# Mutating a minibinder against an IS200-like transposase domain

A tryptophan flanked by histidines sits on the strands of our target, the transposase IS200-like domain-containing protein from a Dehalococcoidia bacterium. A 64-residue minibinder covers this aromatic patch.

Target sequence: MALYHVWFATKRRKWLLQGEVGEAATELIVAVAKEKNINLMECKTVVDHVHLLIAVADRTHLSKAMNLLKGATSRGLFQRFPDLKLDAGLNSFWQHRYAAKVVPETAAASVGQYIRTQWERLDRYER

Starting binder: EDEYKLYLYLFFGGDAALKALGMTKEQAKKLYRNFIKAFSDAFDNKDKKSFKLGFNTPIEIVDD

Modelled complex:
């Protein structure tokens, strides 16, 4: 099992990931990952690009997961927002490339442990 | 200490995560902008297949 930080961008770095489109992009990415049994740990959309934290068996499985995610979400976004194809002249929502970096699982575990600790502090103040 | 913790907190952490790293919002914004600029410049280079940005493991560009 390997952990990857993945970065990919909208076609031509268009500022599409705002408002309704940005919210829909996040929803679709999460929904497709769940449907395809892709272990998506984190997802963040930022104006013209996306950050993912994905746990997969290896690099080949990462390639397969990314193909499924980008393909399905591109289709879903154009189906939901058909004017994006016509107005922006886009044939695909995402660029046909991404950046990937292997990340130590210890770093990911430390972040989760920190968040859990903060939730325990909040529970103390719920009275 | 662990550059991967900072990396993950910059991309996926909120204000609470930045506080845990001992950073002000201003410090975090400067670091994030510098890193994102360097990352974006490398990513937008169509001929580049990998880059490091000071990490031990490379960031690989994959064409799909």
């Amino acid at each position: 099992m390997a952990l990857y930080h993945v970065w990919f961008a909208t076609k031509r770095r268009k500022w599409l990931l705002q408002g309704e489109v940005g919210e829909a992009a996040t929803e679709l990415i999460v929904a497709v990952a769940k449907e395809k049994n892709i272990n998506l740990m984190e997802c963040k959309t930022v104006v013209d690009h996306v950050h993912l934290l994905i746990a997969v068996a290896d690099r080949t499985h990462l390639s397969k997961a990314m193909n499924l995610l980008k393909g399905a979400t591109s289709r879903g976004l154009f189906q939901r927002f058909p004017d994006l194809k016509l107005d922006a002249g886009l044939n695909s929502f995402w660029q046909h490339r991404y950046a990937a970096k292997v990340v130590p699982e210890t770093a990911a575990a430390s972040v989760g442990q920190y968040i859990r600790t903060q939730w325990e502090r909040l529970d103390r103040y719920e009275r | 200490e662990d550059e991967y913790k900072l990396y993950l907190y910059l991309f996926f952490g909120g204000d609470a995560a930045l506080k845990a790293l001992g950073m002000t919002k201003e410090q975090a914004k400067k670091l994030y902008r510098n890193f994102i600029k360097a990352f974006s410049d490398a990513f937008d280079n169509k001929d580049k297949k990998s880059f490091k940005l000071g990490f031990n493991t490379p960031i690989e560009i994959v064409d799909d």

The tryptophan is target Trp7, and the histidines are His5 and His51. Binder helices 1 and 3 lay phenylalanines against them, while binder strand 2 pairs its backbone with target Tyr98 and Ala100. All structures and effects on binding here come from computation, not experiment. Each trial mutates the template, the best design so far.

## Trial 1: Y9I + F11W + I59P

In binder helix 1, Tyr9 touches target Val111, and Phe11 covers target His5, Trp7 and His51. In strand 2, Ile59 meets target Lys101. Predicted binding is about the same, so the template stays. Ile9 adds target Ser110 and Tyr114, Trp11 moves toward target Lys44 and Val46, and Pro59 makes little contact. Gains and losses may cancel.

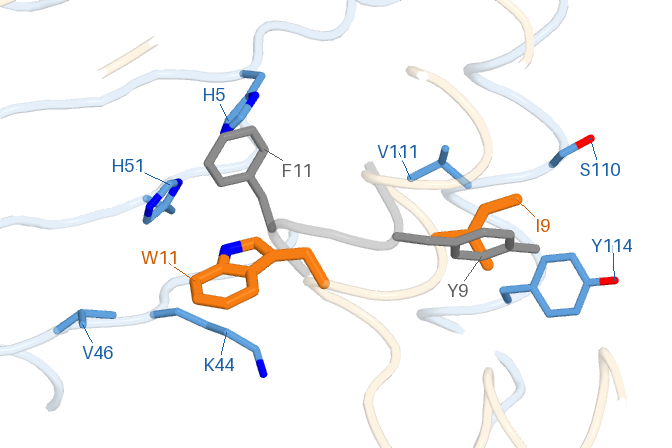
F11W and Y9I (old side chains gray, new orange), with target His5, His51, Val111 and Tyr114 in blue. Each close-up shows one of several predicted models, with close polar atoms joined by dashes; the discussion ignores those that don't recur across predictions.

## Trial 2: F11Y + F39L + I59N

Binder Phe11 and helix 3's Phe39 share target Trp7, while Ile59 rests against target Lys101. The variant scores below the template. It cannot be placed reliably, so no contacts explain the result, though a loss of nonpolar surface is plausible.

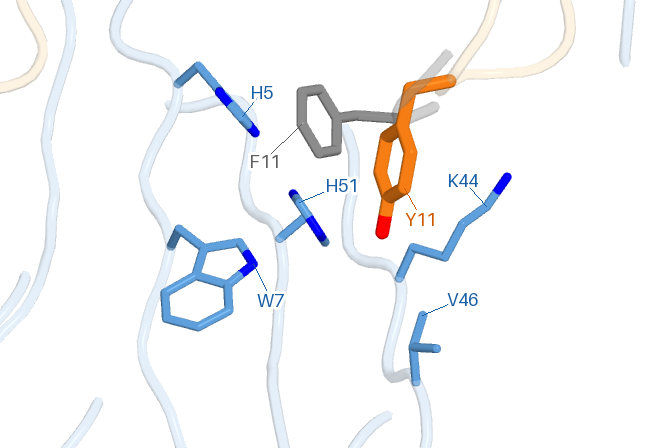
F11Y beside target His5, Trp7 and His51.

## Trial 3: Y7I

Binder Tyr7, in helix 1, hydrogen-bonds to target His5 and touches Lys101. The predicted effect is neutral. Ile7 holds no steady contact, and binder Glu1 gains a salt bridge to target Lys101. The tyrosine's contribution seems small or easily replaced.

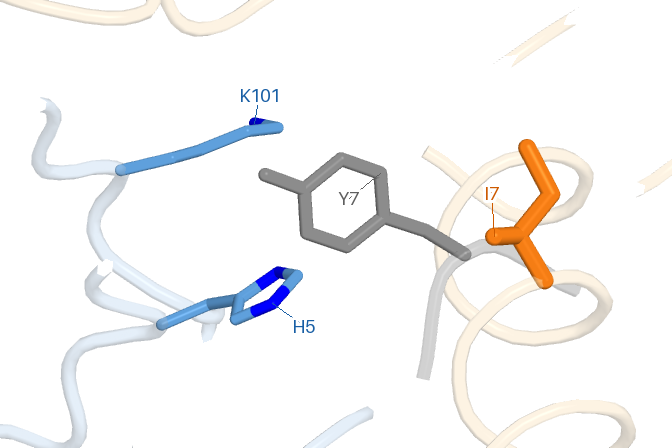
Y7I with target His5 and Lys101.

## Trial 4: D64Y

The binder's terminal Asp64 forms a salt bridge with target Lys70 and hydrogen bonds with His96 and Arg97. The mutant scores level with the template. Tyr64 lies against target His96 and Tyr98, so ring packing may offset the lost polar bonds.

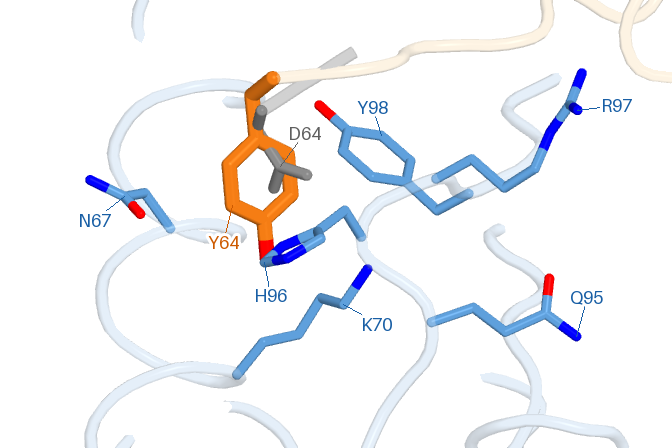
D64Y near target Lys70, His96 and Tyr98.

## Trial 5: Y7F + T57I + I61V

Binder Tyr7 hydrogen-bonds to target His5. In strand 2, Thr57 bonds to target Lys101 and Ile61 touches target Ala99. Predicted binding hardly changes. Phe7 and Ile57 keep those partners through packing alone, and Val61 only grazes the target, suggesting that the lost bonds matter little.

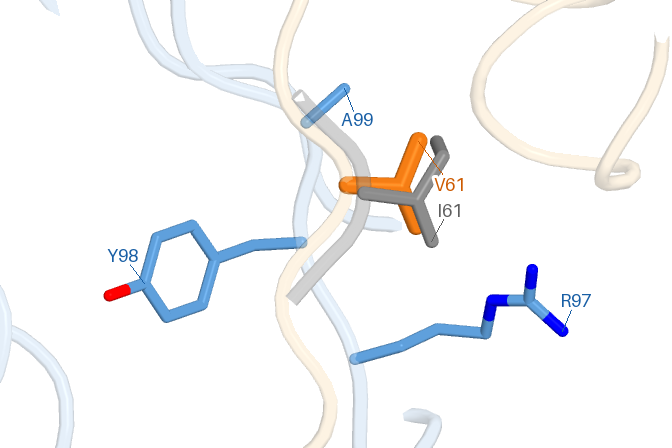
I61V alongside target Arg97, Tyr98 and Ala99.

## Trial 6: K5R + F43M

Binder Lys5, in helix 1, touches target Ala107, while Phe43, in helix 3, spans target Trp7 and Arg97 through Ala99. The modelled interface improves, and both mutations enter the template.

Arg5 keeps the same contact. Met43 stays on target Arg97 and Tyr98, and binder Asn45, Lys46 and Lys48 gain backbone hydrogen bonds to that arginine. A close approach between its positive charge and that of binder Lys46 also disappears. Flexible methionine may let the loop settle, although neither mutation is tested alone.

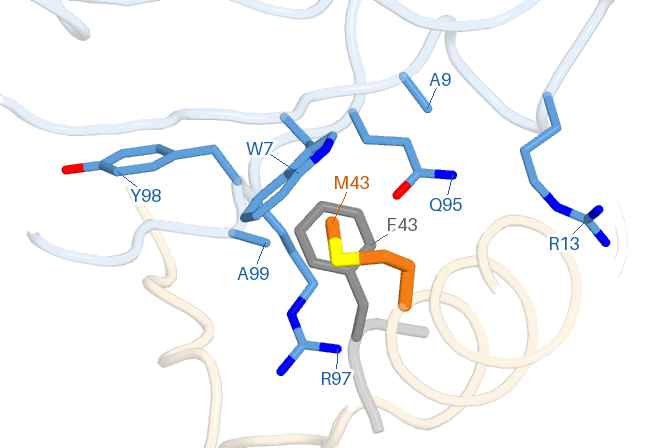
F43M among target Trp7, Arg97 and Tyr98.

## Trial 7: I36M

Binder Ile36, in helix 3, only brushes target His49. The variant scores about the same and is set aside. The longer Met36 reaches that histidine properly, but this contact alone appears to add little.

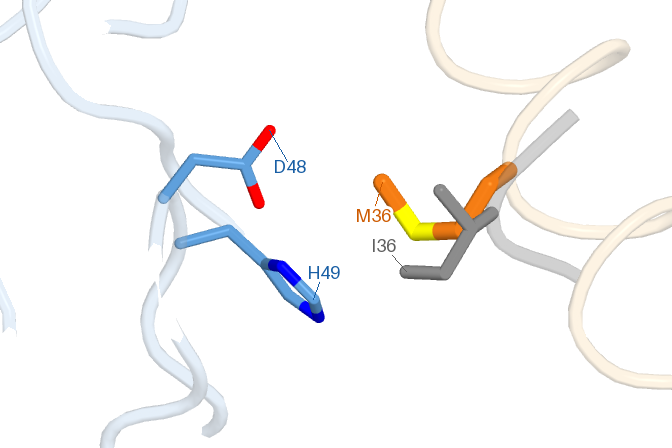
I36M next to target Asp48 and His49.

## Trial 8: F11S + F35A + I59M

Binder Phe11 contacts target His5 and His51, while helix 3's Phe35 and strand 2's Ile59 both touch target Trp7. There is no clear predicted effect. The binder shifts, however, bringing Ser11 to target Gln113, Tyr114 and Thr117. Ala35 scarcely reaches the target, and Met59 adds target Ala100. The new placement may compensate for the missing rings.

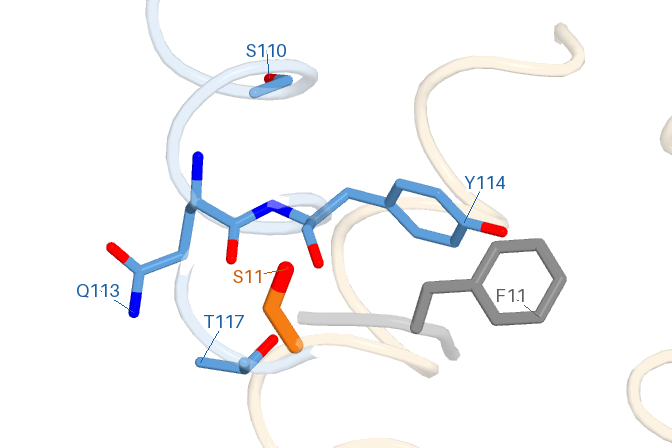
F11S with target Gln113, Tyr114 and Thr117, the old binder overlaid on the new pose.

## Trial 9: V62P

Binder Val62, in strand 2, touches target Arg59 and pairs its backbone with target Tyr98. The mutant is expected to be a weaker binder. No dependable pose emerges, but proline lacks an amide hydrogen and probably disrupts the strand pairing.

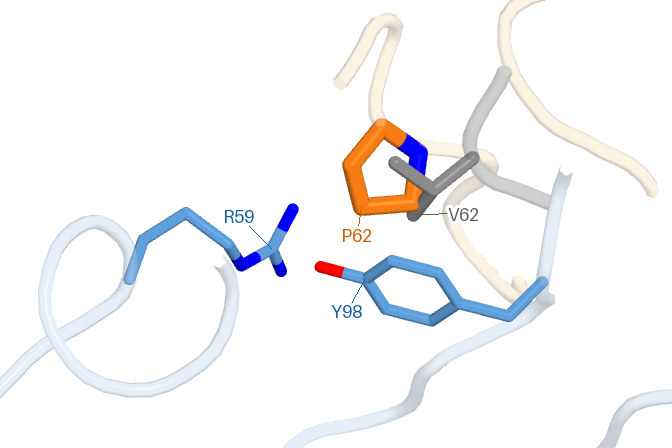
V62P with target Arg59 and Tyr98.

## Trial 10: Y7L + V62I

Binder Tyr7 has no steady partner in this template, and Val62 lies against target Arg59 and Tyr98. The modelled interface is about as good as before. Leu7 stays unengaged, while Ile62 repeats valine's contacts and backbone bond. One extra carbon apparently changes little.

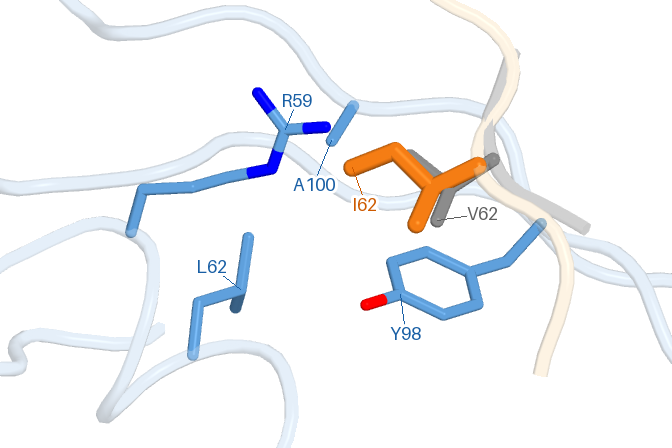
V62I facing target Arg59, Leu62, Tyr98 and Ala100.

## Trial 11: Y4F + L21Y + T57H

Binder Tyr4, in helix 1, hydrogen-bonds to target His5, helix 2's Leu21 has no lasting contact, and Thr57's backbone bonds to target Lys101. Predicted binding holds steady. Phe4 touches target Lys101 and Pro104, Tyr21 finds no partner, and His57 makes only glancing contact. Neither hydrogen bond seems essential.

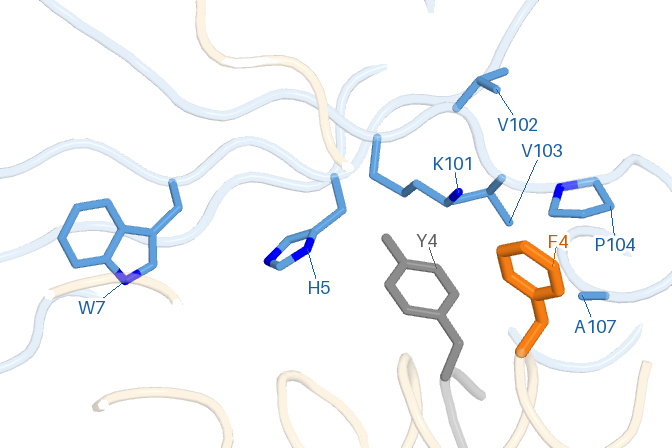
Y4F near target His5, Lys101 and Pro104.

## Trial 12: Y9L + S40A + V62W

Binder Tyr9 lies on target Val111, Tyr114 and Ile115. Ser40, in helix 3, hydrogen-bonds to target Arg13, and Val62 meets target Arg59 and Tyr98. The variant scores far above the template and replaces it.

Trp62 preserves the backbone pairing and extends to target Leu62 and Ala100. Leu9 touches target Ser110, Val111 and Tyr114, while Ala40 gives up the hydrogen bond. The broad indole, bridging a target helix and strand, is a likely contributor, but its share is not isolated.

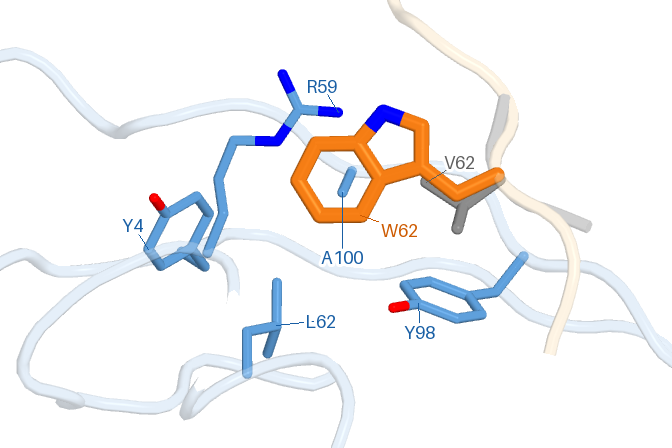
V62W among target Tyr4, Arg59, Leu62, Tyr98 and Ala100.

## Trial 13: L9M + F12E + D63L

Binder Leu9 rests on the target helix around Val111. Phe12, also in helix 1, contacts target His5, Glu42, Lys44, His51 and Leu53, while the binder's loop residue Asp63 is peripheral. Predicted binding is far weaker. The binder moves, leaving Glu12 on target Tyr114, Leu63 on target Arg97 and Met9 almost free. A carboxylate probably suits the phenylalanine's site poorly, given the glutamate and leucine lining it.

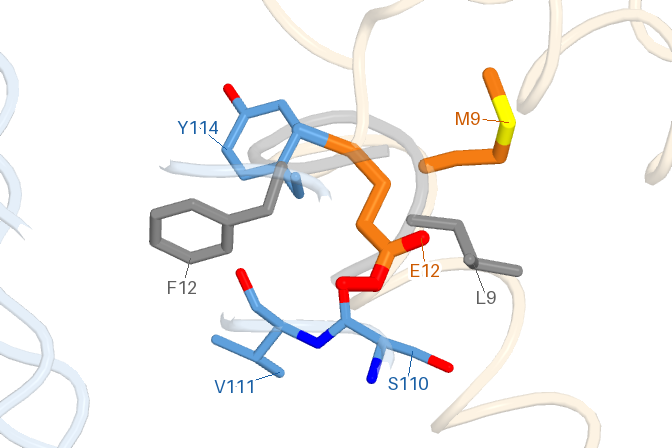
F12E and L9M with target Ser110, Val111 and Tyr114, the old binder overlaid on the new pose.

## Trial 14: P58V

Binder Pro58 sits in strand 2 without a steady target contact. The modelled interface deteriorates sharply. Val58 skims target Lys101, and helix 1 repacks, with binder Leu8 leaving target Ala107 and Val111 for His5. The effect seems indirect, since local contacts do not explain it.

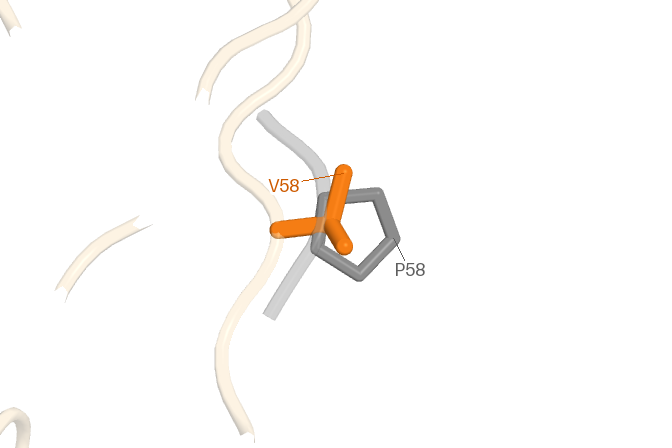
P58V, with no target residue close enough to draw.

## Trial 15: I59L + I61K + D63E

Binder Ile59 touches target Trp7, Ala99 and Lys101, Ile61 leans on target Arg97, and Asp63 hardly engages. The predicted effect is strongly negative, and the model gives no trustworthy placement. Repulsion between Lys61 and target Arg97 is one possible cause.

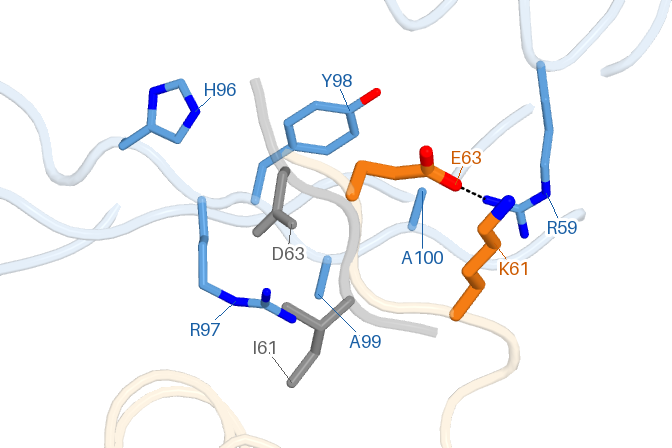
D63E and I61K near target His96, Arg97 and Tyr98.

## Trial 16: P58T

Binder Pro58, still without a steady partner, now becomes threonine. Predicted binding is stronger, and Thr58 joins the template. It makes no steady contact either, though binder Ala40 now touches target Arg13. Because similarly shaped valine fares so poorly, the hydroxyl may matter, but the contacts do not show how.

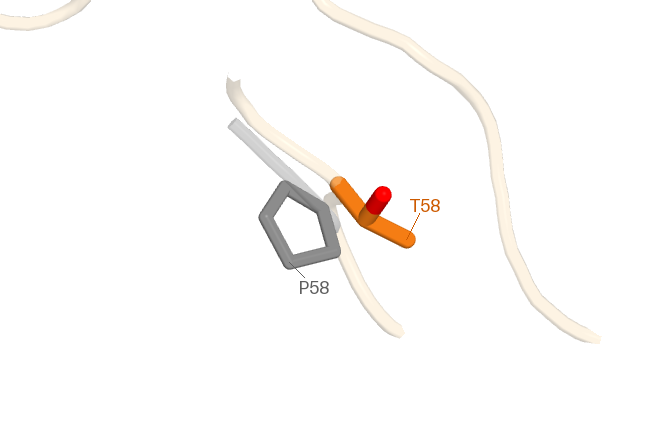
P58T, with no target residue within drawing range.

## Trial 17: F35A + I36M + I59M

Binder Phe35 covers target Trp7, His49 and His51, Ile36 brushes target His49, and Ile59 meets target Trp7, Ala99 and Lys101. The predicted effect is positive, so all three are carried forward.

Ala35 largely withdraws. Met36 reaches target Trp7 and His49, and Met59 adds target His5 and Ala100. Removing the ring may make room for both methionines around the tryptophan. These mutations bring no gain in trials 7 and 8, so they may depend on each other or on the newer template.

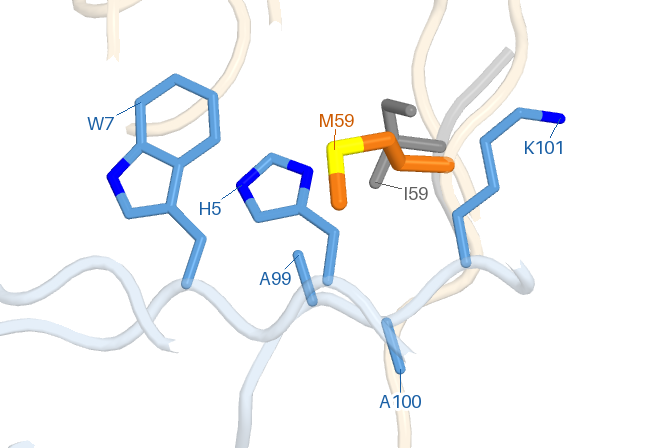
I59M against target His5, Trp7, Ala99, Ala100 and Lys101.

## Trial 18: F11M + A20E + W62V

Binder Phe11 covers target His5, Trp7 and His51, and helix 2's Ala20 grazes target Tyr114. Trp62 contacts target Tyr4, Arg59, Leu62, Tyr98 and Ala100. The variant scores far below the template. Met11 keeps the same partners and Glu20 hydrogen-bonds to target Tyr114, but Val62 retains only target Tyr98. Losing the indole is the likeliest cause.

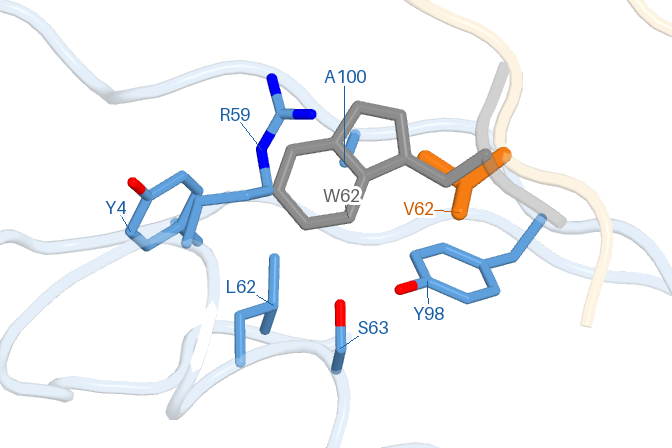
W62V with target Tyr4, Arg59, Leu62, Tyr98 and Ala100.

## Trial 19: F11S + I61V + W62I

Binder Phe11 sits on the aromatic patch, Ile61 on target Arg97, and Trp62 between a target helix and strand. This design is expected to be a much weaker binder. Ser11 loses steady contact, Val61 keeps its partner, and Ile62 reaches only target Arg59 and Tyr98. Both missing rings may contribute.

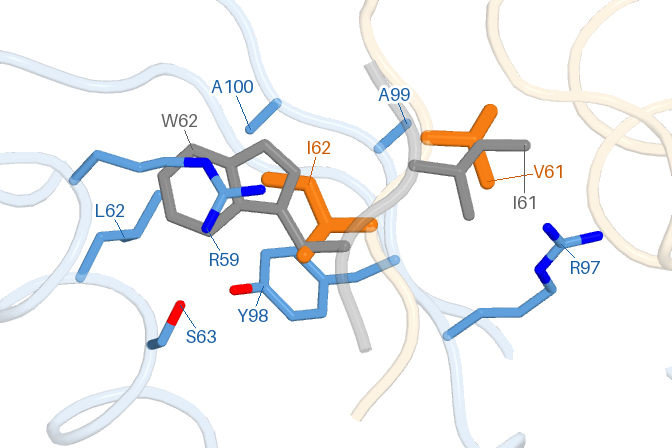
W62I and I61V beside target Arg59, Leu62, Arg97 and Tyr98.

## The final design

The best design comes from trial 17 and carries K5R + Y9L + F35A + I36M + S40A + F43M + P58T + I59M + V62W. Its predicted binding is far stronger than that of the starting binder.

Final binder: EDEYRLYLLLFFGGDAALKALGMTKEQAKKLYRNAMKAFADAMDNKDKKSFKLGFNTTMEIWDD

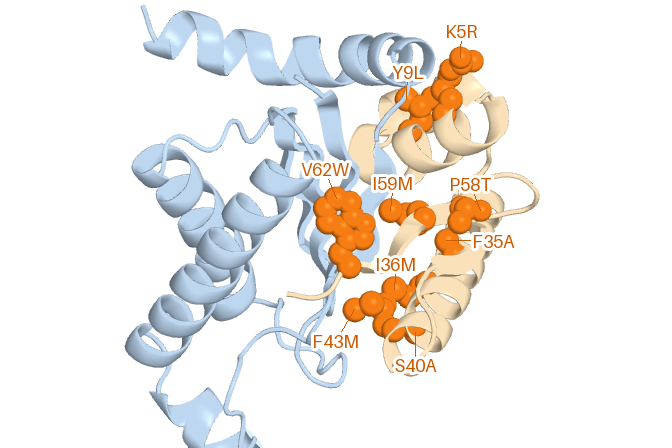
The final complex, with the target pale blue, the binder pale orange and the mutated side chains as orange spheres.

## What this target wants from a binder

The predictions favor a binder strand paired with target Tyr98 and Ala100, carrying tryptophan at binder position 62 to reach target Arg59 and Leu62. Valine and isoleucine keep the pairing but cover less surface.

Around target His5, Trp7 and His51, they favor nonpolar cover: binder phenylalanines at 11, 12 and 39, and methionines at 36 and 59 combined with a small residue at 35. Binder leucines at 8 and 9 meet target Val111, while binder Met43 and the following loop offer backbone hydrogen bonds to target Arg97. Binder position 7 is tolerant, and position 58 prefers threonine for unclear reasons.

The predictions disfavor proline at binder position 62 and valine at 58. Less certainly, because these changes come with other mutations, they also disfavor an acid at 12, a positive charge at 61 and shrinking Trp62.